# Shaping a minibinder for a Pseudomonas HEAT repeat protein

The surface our binder covers spans several helices and neighbouring loops, where a hydrophobic patch of tryptophan, leucine, alanine and valine lies among charged side chains and histidines. It belongs to a HEAT repeat domain-containing protein from an unclassified Pseudomonas.

Target sequence: MTSNLEQKVTSAIHAFCEAAIEKGTFASPAKKDHQLHKIMSTAVNELRTFGSYGLSALKDIMQHESPYVRIWAATEMLTNGDETAKAVLISLAAEEGLLGASAKAVLNEHVKGRLRSPFSVSKT

Starting binder, 65 residues: MSEFGYYVSYAEGVVKEVHEKAKEIGDDSPETVRELAKDILEDLDDEKSDEVLDFVVDFYEAFVK

Predicted structure:
């Protein structure tokens, strides 16, 4: 029987991935992009409440088939000190267009020592 | 600098809209990009500090170059 915790993690991962994919493939005003970011942030914050189990699930999707999922999962894991996240972002930085530019921006902020989790800051 | 922790993902959305608007007016000079970013961030009731705007301009240039 699937545990309540496992169901919550699966749901949070699904919500994160769906929003990240839409954010990457949707040409939209900043307001819509920020709504999708908020969905991703809610999912990550819920995963954090599950400790290492939730973080392990987030680590796993750094290998997701969609590069739009991989970039933000890797960004979060990089801020947690995961060295494999850096390699994922370096590979993405070689991509053309906004995806590559975003990955480069993340790496640049990391090198400067000022990269923070994209999902831990509240706008309130 | 409480906003820098999320601004790459957040700035991505601003850069996308700046790109669309700059294309509509036919001008994406750094000064125009900065003003467009400022207007977008104001509409979102968001931080418009020089540091955030400088980041958005640099991000935009990396995107289009």
């Amino acid at each position: 029987m699937t545990s309540n915790l496992e169901q919550k993690v699966t749901s949070a991962i699904h919500a994160f991935c769906e929003a990240a994919i839409e954010k990457g493939t949707f040409a939209s005003p900043a307001k819509k992009d920020h709504q999708l970011h908020k969905i991703m942030s809610t999912a990550v914050n819920e995963l954090r409440t599950f400790g290492s189990y939730g973080l392990s699930a987030l680590k796993d999707i750094m290998q997701h088939e969609s590069p739009y999922v991989r970039i933000w999962a890797a960004t979060e894991m990089l801020t947690n000190g995961d060295e494999t996240a850096k390699a994922v972002l370096i590979s993405l930085a070689a991509e053309e267009g906004l995806l590559g530019a975003s990955a480069k921006a993340v790496l640049n902020e990391h090198v400067k020592g000022r990269l923070r989790s994209p999902f831990s800051v509240s706008k309130t | 600098m409480s906003e820098f922790g999320y601004y790459v993902s957040y700035a991505e959305g601003v850069v996308k809209e700046v790109h669309e608007k700059a294309k509509e007016i036919g001008d994406d000079s750094p000064e125009t990009v900065r003003e467009l970013a400022k207007d977008i961030l104001e509409d979102l009731d968001d931080e418009k500090s020089d540091e955030v705007l400088d980041f958005v301009v640099d991000f935009y240039e990396a995107f289009v170059k």

All structures and binding outcomes here are computed predictions, not measurements. Each round edits the reference, the best binder so far, and edits carry forward only if they improve on it.

## Round 1: glutamate 12 to phenylalanine, lysine 16 to aspartate

True or false: this variant binds less tightly than the reference.

Result: True, predicted binding is far weaker. In the reference, these first-helix residues form salt bridges, Glu12 with target Lys23 and Lys16 with target Asp33. The variant cannot be placed reliably, plausibly because both charge pairings are gone.

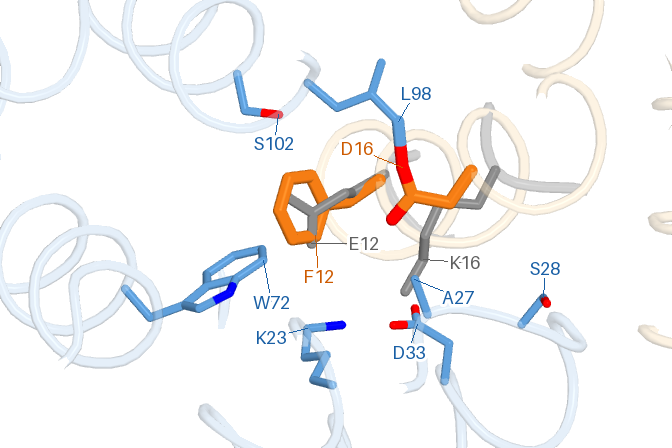
Glutamate 12 to phenylalanine and lysine 16 to aspartate near target Lys23 and Asp33, with old side chains gray, new ones orange and target residues blue. Only one of the repeated predictions is pictured each time, with dashes for its possible hydrogen bonds; a bond that most other predictions lack is treated as absent in the text.

## Round 2: aspartate 45 to glutamate, phenylalanine 59 to leucine

True or false: these edits strengthen binding.

Result: False; modelled binding is essentially unchanged. On the third helix, Leu59 keeps target Leu98 and Ala101 but gives up Ser102 and Ala105, a loss that new contacts elsewhere may offset. Loop position 45 makes no lasting contact either way.

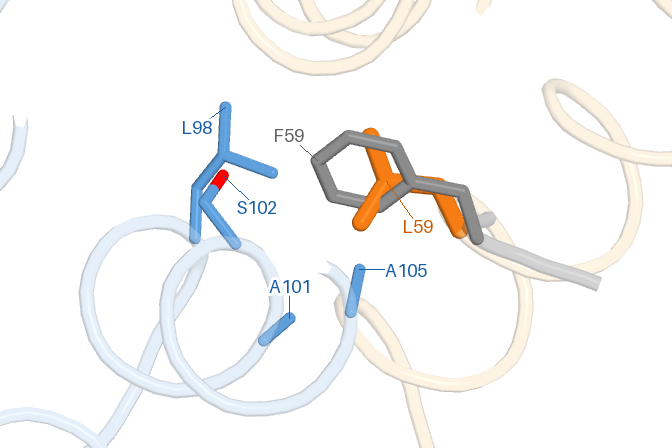
Phenylalanine 59 to leucine, with target Leu98 and Ala101.

## Round 3: tyrosine 10 to leucine, alanine 62 to glutamate

Will these edits let the binder engage more strongly?

Result: Yes, more strongly in prediction, and this becomes the reference. Ala62 only grazes target Ala101, whereas Glu62 rests against it and forms a salt bridge with target Lys104. Leu10 surrenders tyrosine's hydrogen bonds to target His34 and Lys123. The bridge may outweigh that loss, though neither edit is tested alone.

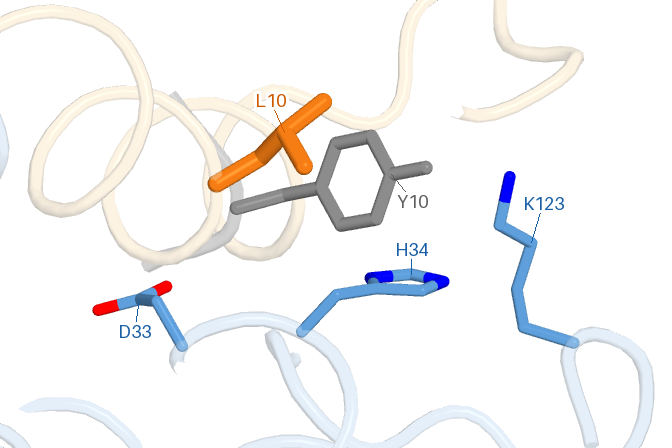
Tyrosine 10 to leucine, with target His34 and Lys123.

## Round 4: glutamate 3 to glutamine, serine 9 to tryptophan

Weaker or stronger: the binder with this pair?

Result: Far weaker, as modelled. Ser9's side chain hydrogen-bonds to target Lys23 and His37. Tryptophan touches more residues but loses those bonds, suggesting that polar fit matters more here than bulk. Gln3 makes no stable contact.

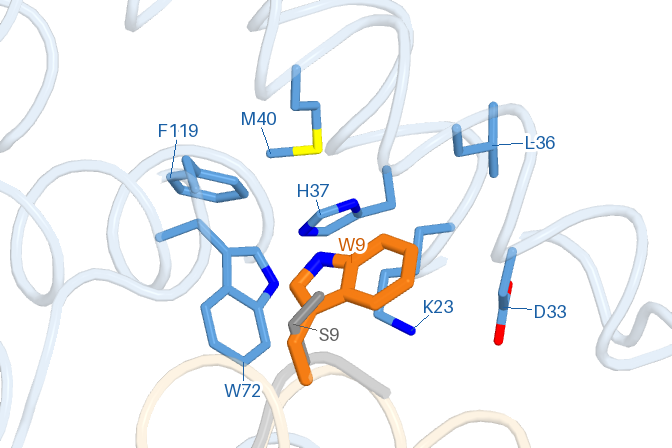
Serine 9 to tryptophan, with target Lys23, His37 and Trp72.

## Round 5: phenylalanine 59 to tyrosine, glutamate 62 to lysine

Could these edits give a tighter hold?

Result: No, the predicted hold is far looser. Lys62 loses the bridge to target Lys104 and approaches target Lys112, which probably repels it. Tyr59 gains a hydrogen bond to target Ser102 but leaves Leu98.

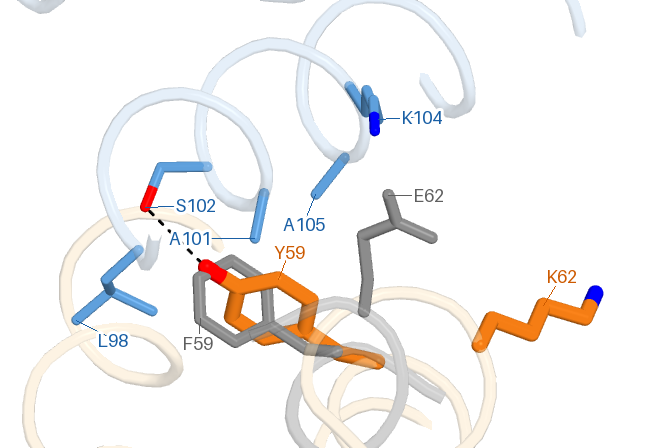
Phenylalanine 59 to tyrosine and glutamate 62 to lysine, with target Ser102 and Lys104.

## Round 6: glycine 5 to proline, valine 8 to lysine

Is this variant a gain, a loss or neutral?

Result: A large predicted loss. Proline lacks the amide hydrogen that could preserve Gly5's backbone bond to target Arg116. Val8 nestles against target Trp72, Ala105 and Val106, while Lys8 moves to Glu109, presumably because that greasy patch disfavors charge.

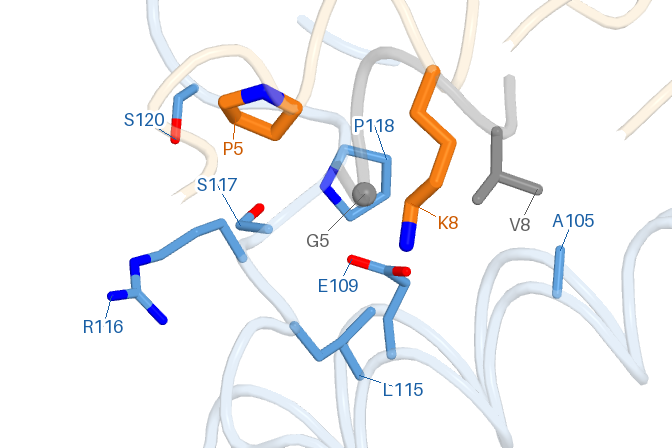
Glycine 5 to proline and valine 8 to lysine, with target Glu109 and Arg116.

## Round 7: glutamate 12 to aspartate, phenylalanine 63 to alanine

True or false: this variant binds less tightly than the reference.

Result: True, far less tightly in prediction. Asp12 retains the bridge to target Lys23 but loses packing against Trp72 and Ser102. Ala63 still meets target Leu98, with a much smaller side chain. Preserving charge alone seems insufficient.

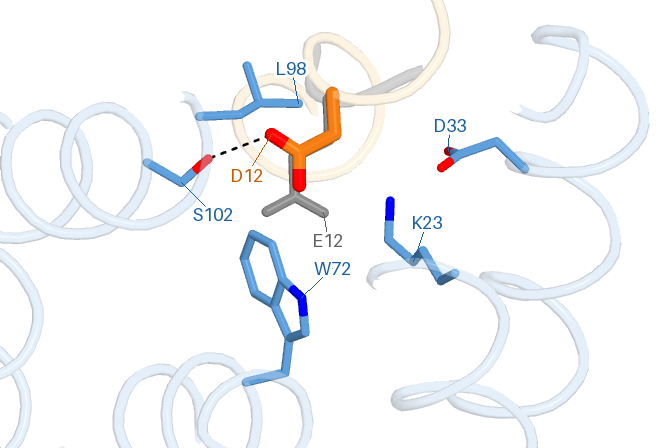
Glutamate 12 to aspartate, with target Lys23, Trp72 and Ser102.

## Round 8: glycine 13 to serine, phenylalanine 59 to methionine

True or false: these edits strengthen binding.

Result: False; computed binding gets much weaker. Ser13 presses on target Asp33, which glycine only brushes, and Met59 loses target Ala105. Binder Glu12 also loses its salt bridge, perhaps because the first helix shifts.

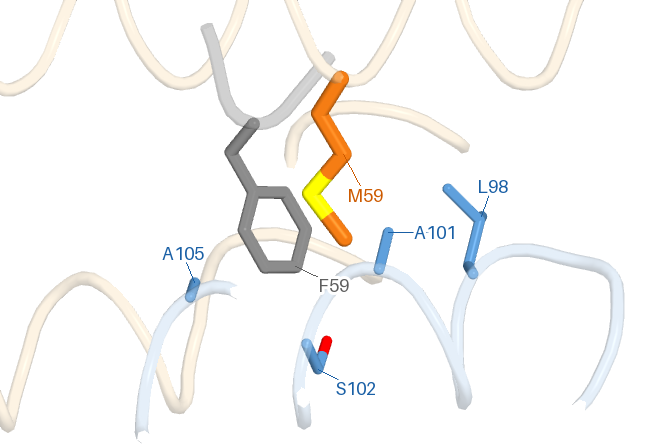
Phenylalanine 59 to methionine, with target Leu98 and Ala105.

## Round 9: lysine 16 to glutamate, glutamate 62 to methionine

Will this pair make the binder engage more strongly?

Result: No, less strongly, as modelled. Glu16 loses lysine's hydrogen bond to the backbone of target Lys23. Met62 still lies against target Lys104 but cannot pair with its charge. Either loss could contribute.

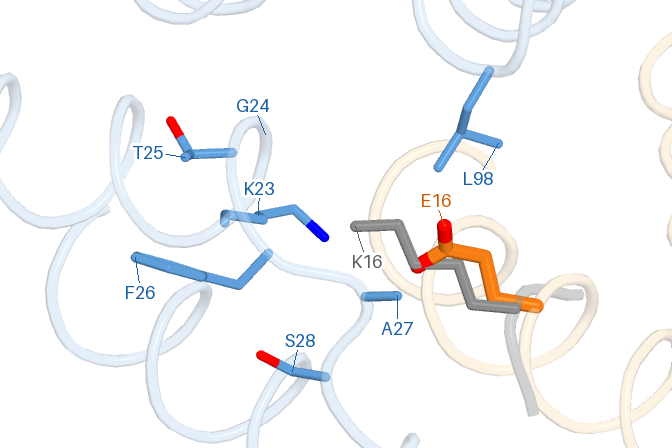
Lysine 16 to glutamate, with target Lys23, Ala27 and Leu98.

## Round 10: glutamate 3 to asparagine, phenylalanine 4 to tyrosine

Weaker or stronger: the binder with these edits?

Result: Stronger in prediction, so both join the reference. In the opening loop, Asn3 replaces glutamate's glancing contacts with a hydrogen bond to the backbone of target Ser117. Tyr4 lies against target Glu109 and Arg114 as phenylalanine does, and its hydroxyl may suit those charged neighbours.

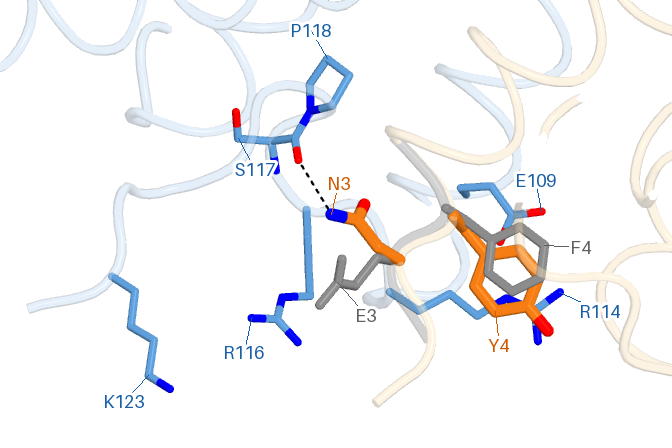
Glutamate 3 to asparagine and phenylalanine 4 to tyrosine, with target Glu109, Arg114 and Ser117.

## Round 11: tyrosine 4 to phenylalanine, glycine 5 to alanine

Could this pair tighten the hold?

Result: No, the modelled hold is looser. Phe4 trades target Arg114 for Ala105, and Ala5 presses on target Pro118, which glycine only skims. Binder Val8 loses target Val106, hinting that the added methyl displaces the helix.

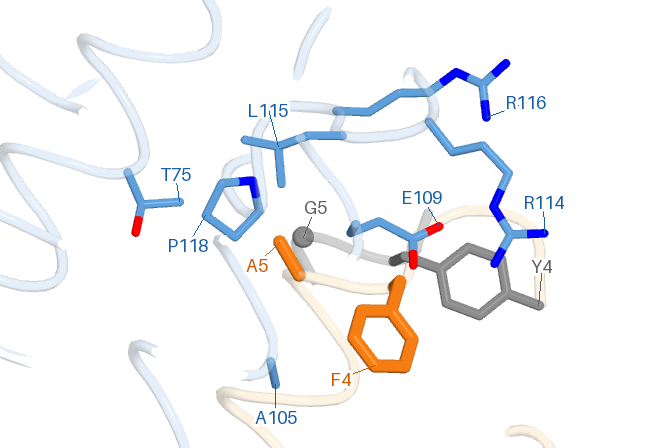
Tyrosine 4 to phenylalanine and glycine 5 to alanine, with target Arg114 and Pro118.

## Round 12: serine 9 to glycine, phenylalanine 59 to tryptophan

Gain, loss or neutral for binding?

Result: A large computed loss. Gly9 forfeits serine's hydrogen bonds to target Lys23 and His37, and may also loosen the helix. The larger Trp59 keeps target Ser102 and Ala105 but leaves Leu98 and Ala101.

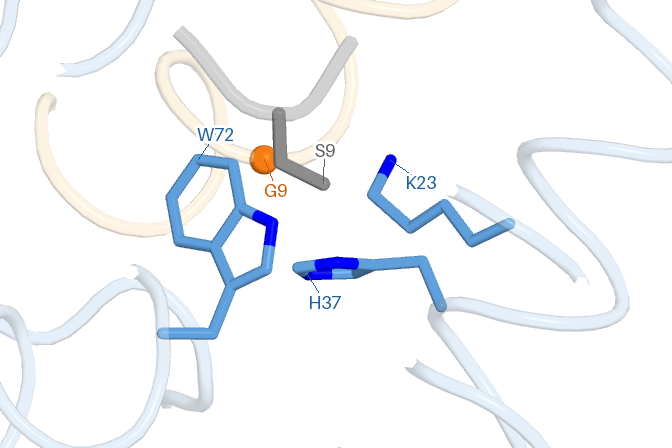
Serine 9 to glycine, with target Lys23, His37 and Trp72.

## Round 13: glycine 5 to lysine, phenylalanine 63 to histidine

True or false: this variant binds less tightly than the reference.

Result: True, predicted binding falls steeply. Lys5 finds no steady partner, and binder Asn3 and Tyr4 lose theirs, suggesting that this end is pushed away. At the other end, His63 exchanges target Gly97 and Leu98 for Ala101 and Lys104.

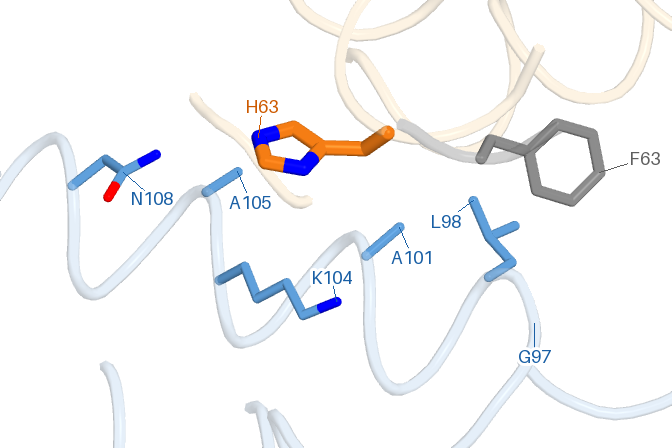
Phenylalanine 63 to histidine, with target Leu98, Ala101 and Lys104.

## Round 14: isoleucine 40 to valine, glutamate 62 to leucine

True or false: these edits strengthen binding.

Result: False; modelled binding is far weaker. Leu62 adds packing against target Ala105 but sacrifices the Lys104 bridge, a likely cost. Second-helix position 40 only grazes target Ala30 either way, though valine could alter the binder's own packing.

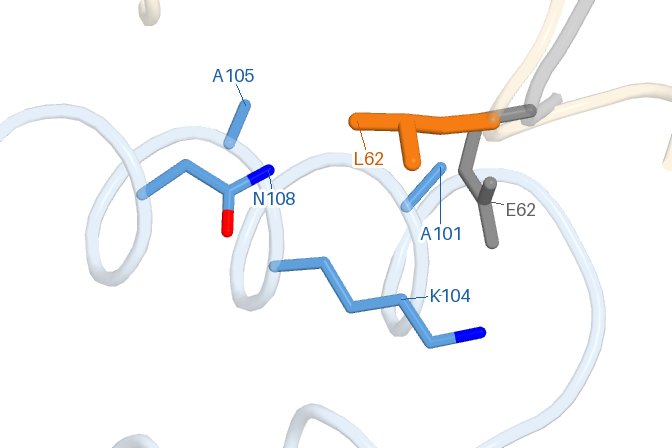
Glutamate 62 to leucine, with target Lys104 and Ala105.

## Round 15: glutamate 17 to aspartate, phenylalanine 59 to leucine

Will these edits let the binder engage more strongly?

Result: No, less strongly in prediction. Asp17 keeps the hydrogen bond to target Ala30's backbone, Leu59 again loses target Ser102 and Ala105, and binder Lys16 loses its salt bridge. Since round 2 tolerates leucine, the cost may come from aspartate or the changed reference.

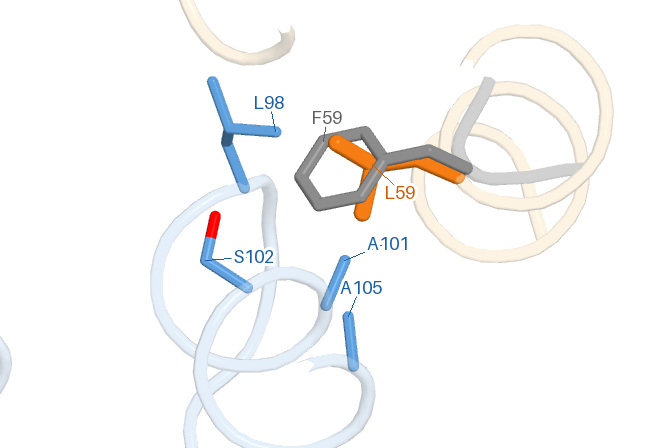
Phenylalanine 59 to leucine, with target Ser102 and Ala105.

## Round 16: methionine 1 to isoleucine, glutamate 17 to tyrosine

Weaker or stronger: the binder with this pair?

Result: Neither; computed binding is similar, and the reference stays. Tyr17 swaps the bond to target Ala30 for packing against Pro29, possibly an even trade. Ile1, like methionine, only brushes target Arg116.

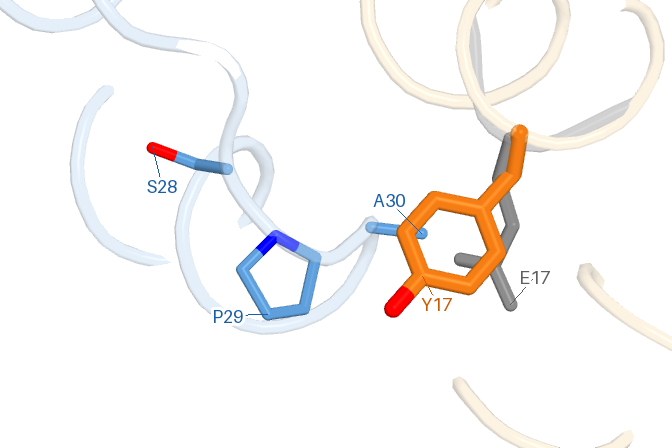
Glutamate 17 to tyrosine, with target Pro29 and Ala30.

## Round 17: methionine 1 to serine, aspartate 46 to glutamate

Could these edits give a tighter hold?

Result: Yes, a tighter predicted hold, making this the reference. Ser1 and the backbone of binder Ser2 now hydrogen-bond to target Arg116, which may anchor the chain's tip. Loop residue Glu46 keeps aspartate's bond to target His34. Either edit could contribute.

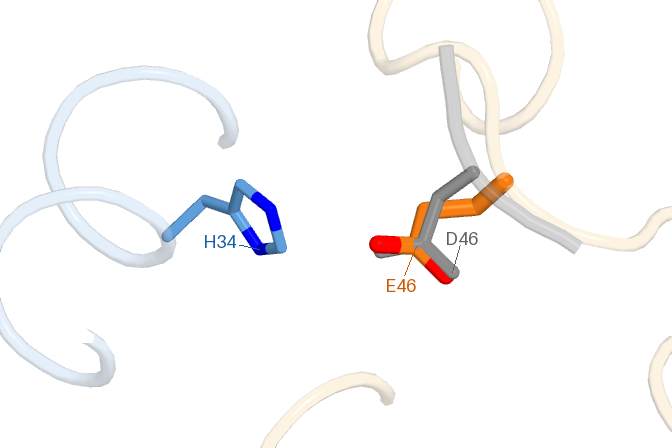
Aspartate 46 to glutamate, with target His34.

## Round 18: asparagine 3 to tyrosine, glutamate 17 to glutamine

Would you label this variant gain, loss or neutral?

Result: A modelled loss. Tyr3 drops the bond to target Ser117, and binder Ser1 and Ser2 release target Arg116, suggesting that the ring unsettles the opening loop. Gln17 keeps the bond to target Ala30 but packs less closely.

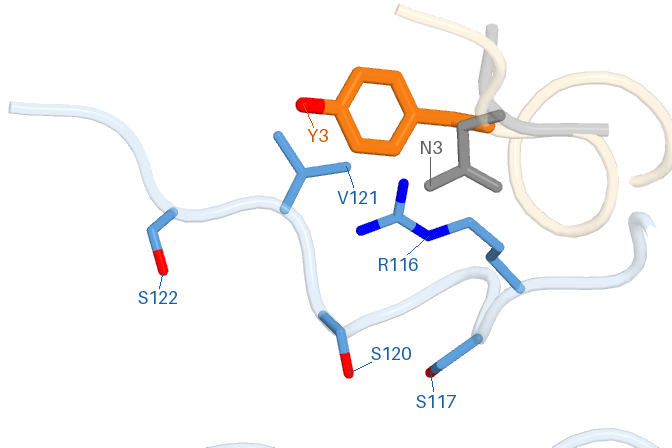
Asparagine 3 to tyrosine, with target Arg116 and Ser117.

## Round 19: tyrosine 4 to phenylalanine, glycine 5 to alanine

True or false: this variant binds less tightly than the current reference.

Result: True, predicted binding weakens. As in round 11, Phe4 loses target Arg114, Ala5 meets target Pro118, and binder Val8 leaves target Val106. The repetition supports crowding as an explanation without separating the two edits.

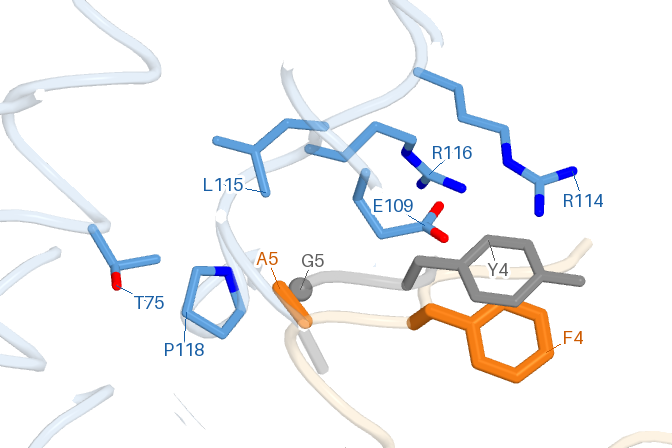
Tyrosine 4 to phenylalanine and glycine 5 to alanine, with target Arg114 and Pro118.

## What this target wants

The best design comes from round 17 and is predicted to bind far better than the start, with a confidently modelled interface. It carries the new residues Ser1, Asn3, Tyr4, Leu10, Glu46 and Glu62.

Final binder: SSNYGYYVSLAEGVVKEVHEKAKEIGDDSPETVRELAKDILEDLDEEKSDEVLDFVVDFYEEFVK

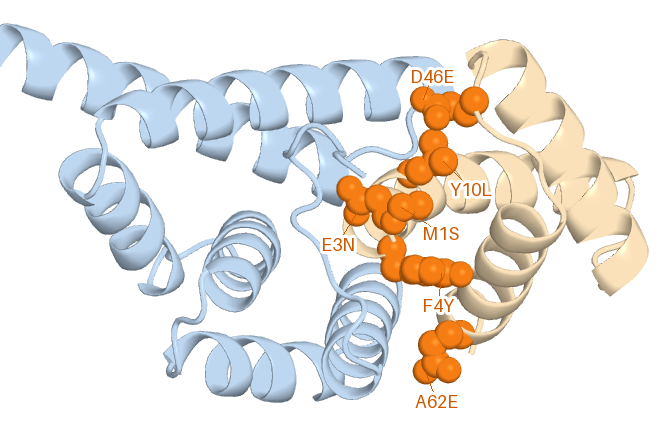
The final complex, with the target pale blue, the binder pale orange and side chains that differ from the start as orange spheres.

Because edits come in pairs, preferences at single positions remain inferences. Along the binder's first helix, the predictions favor Tyr4 beside target Glu109 and Arg114, tiny Gly5 beside target Pro118, and hydrophobic Val8 against target Trp72 and Val106. Small, polar Ser9 suits target His37, while long, charged Glu12 and Lys16 complement target Lys23 and Asp33.

On the third helix, they favor Phe59 and Phe63 over the target's hydrophobic patch, with acidic Glu62 facing target Lys104. In the opening loop, they favor small hydrogen-bonding residues beside target Arg116 and Ser117.

They disfavor added bulk at binder positions 5, 9 and 13, charge at 8, and removing or reversing the charges at 12, 16 and 62. At those charged positions, new packing appears a poor substitute for a well-placed polar partner.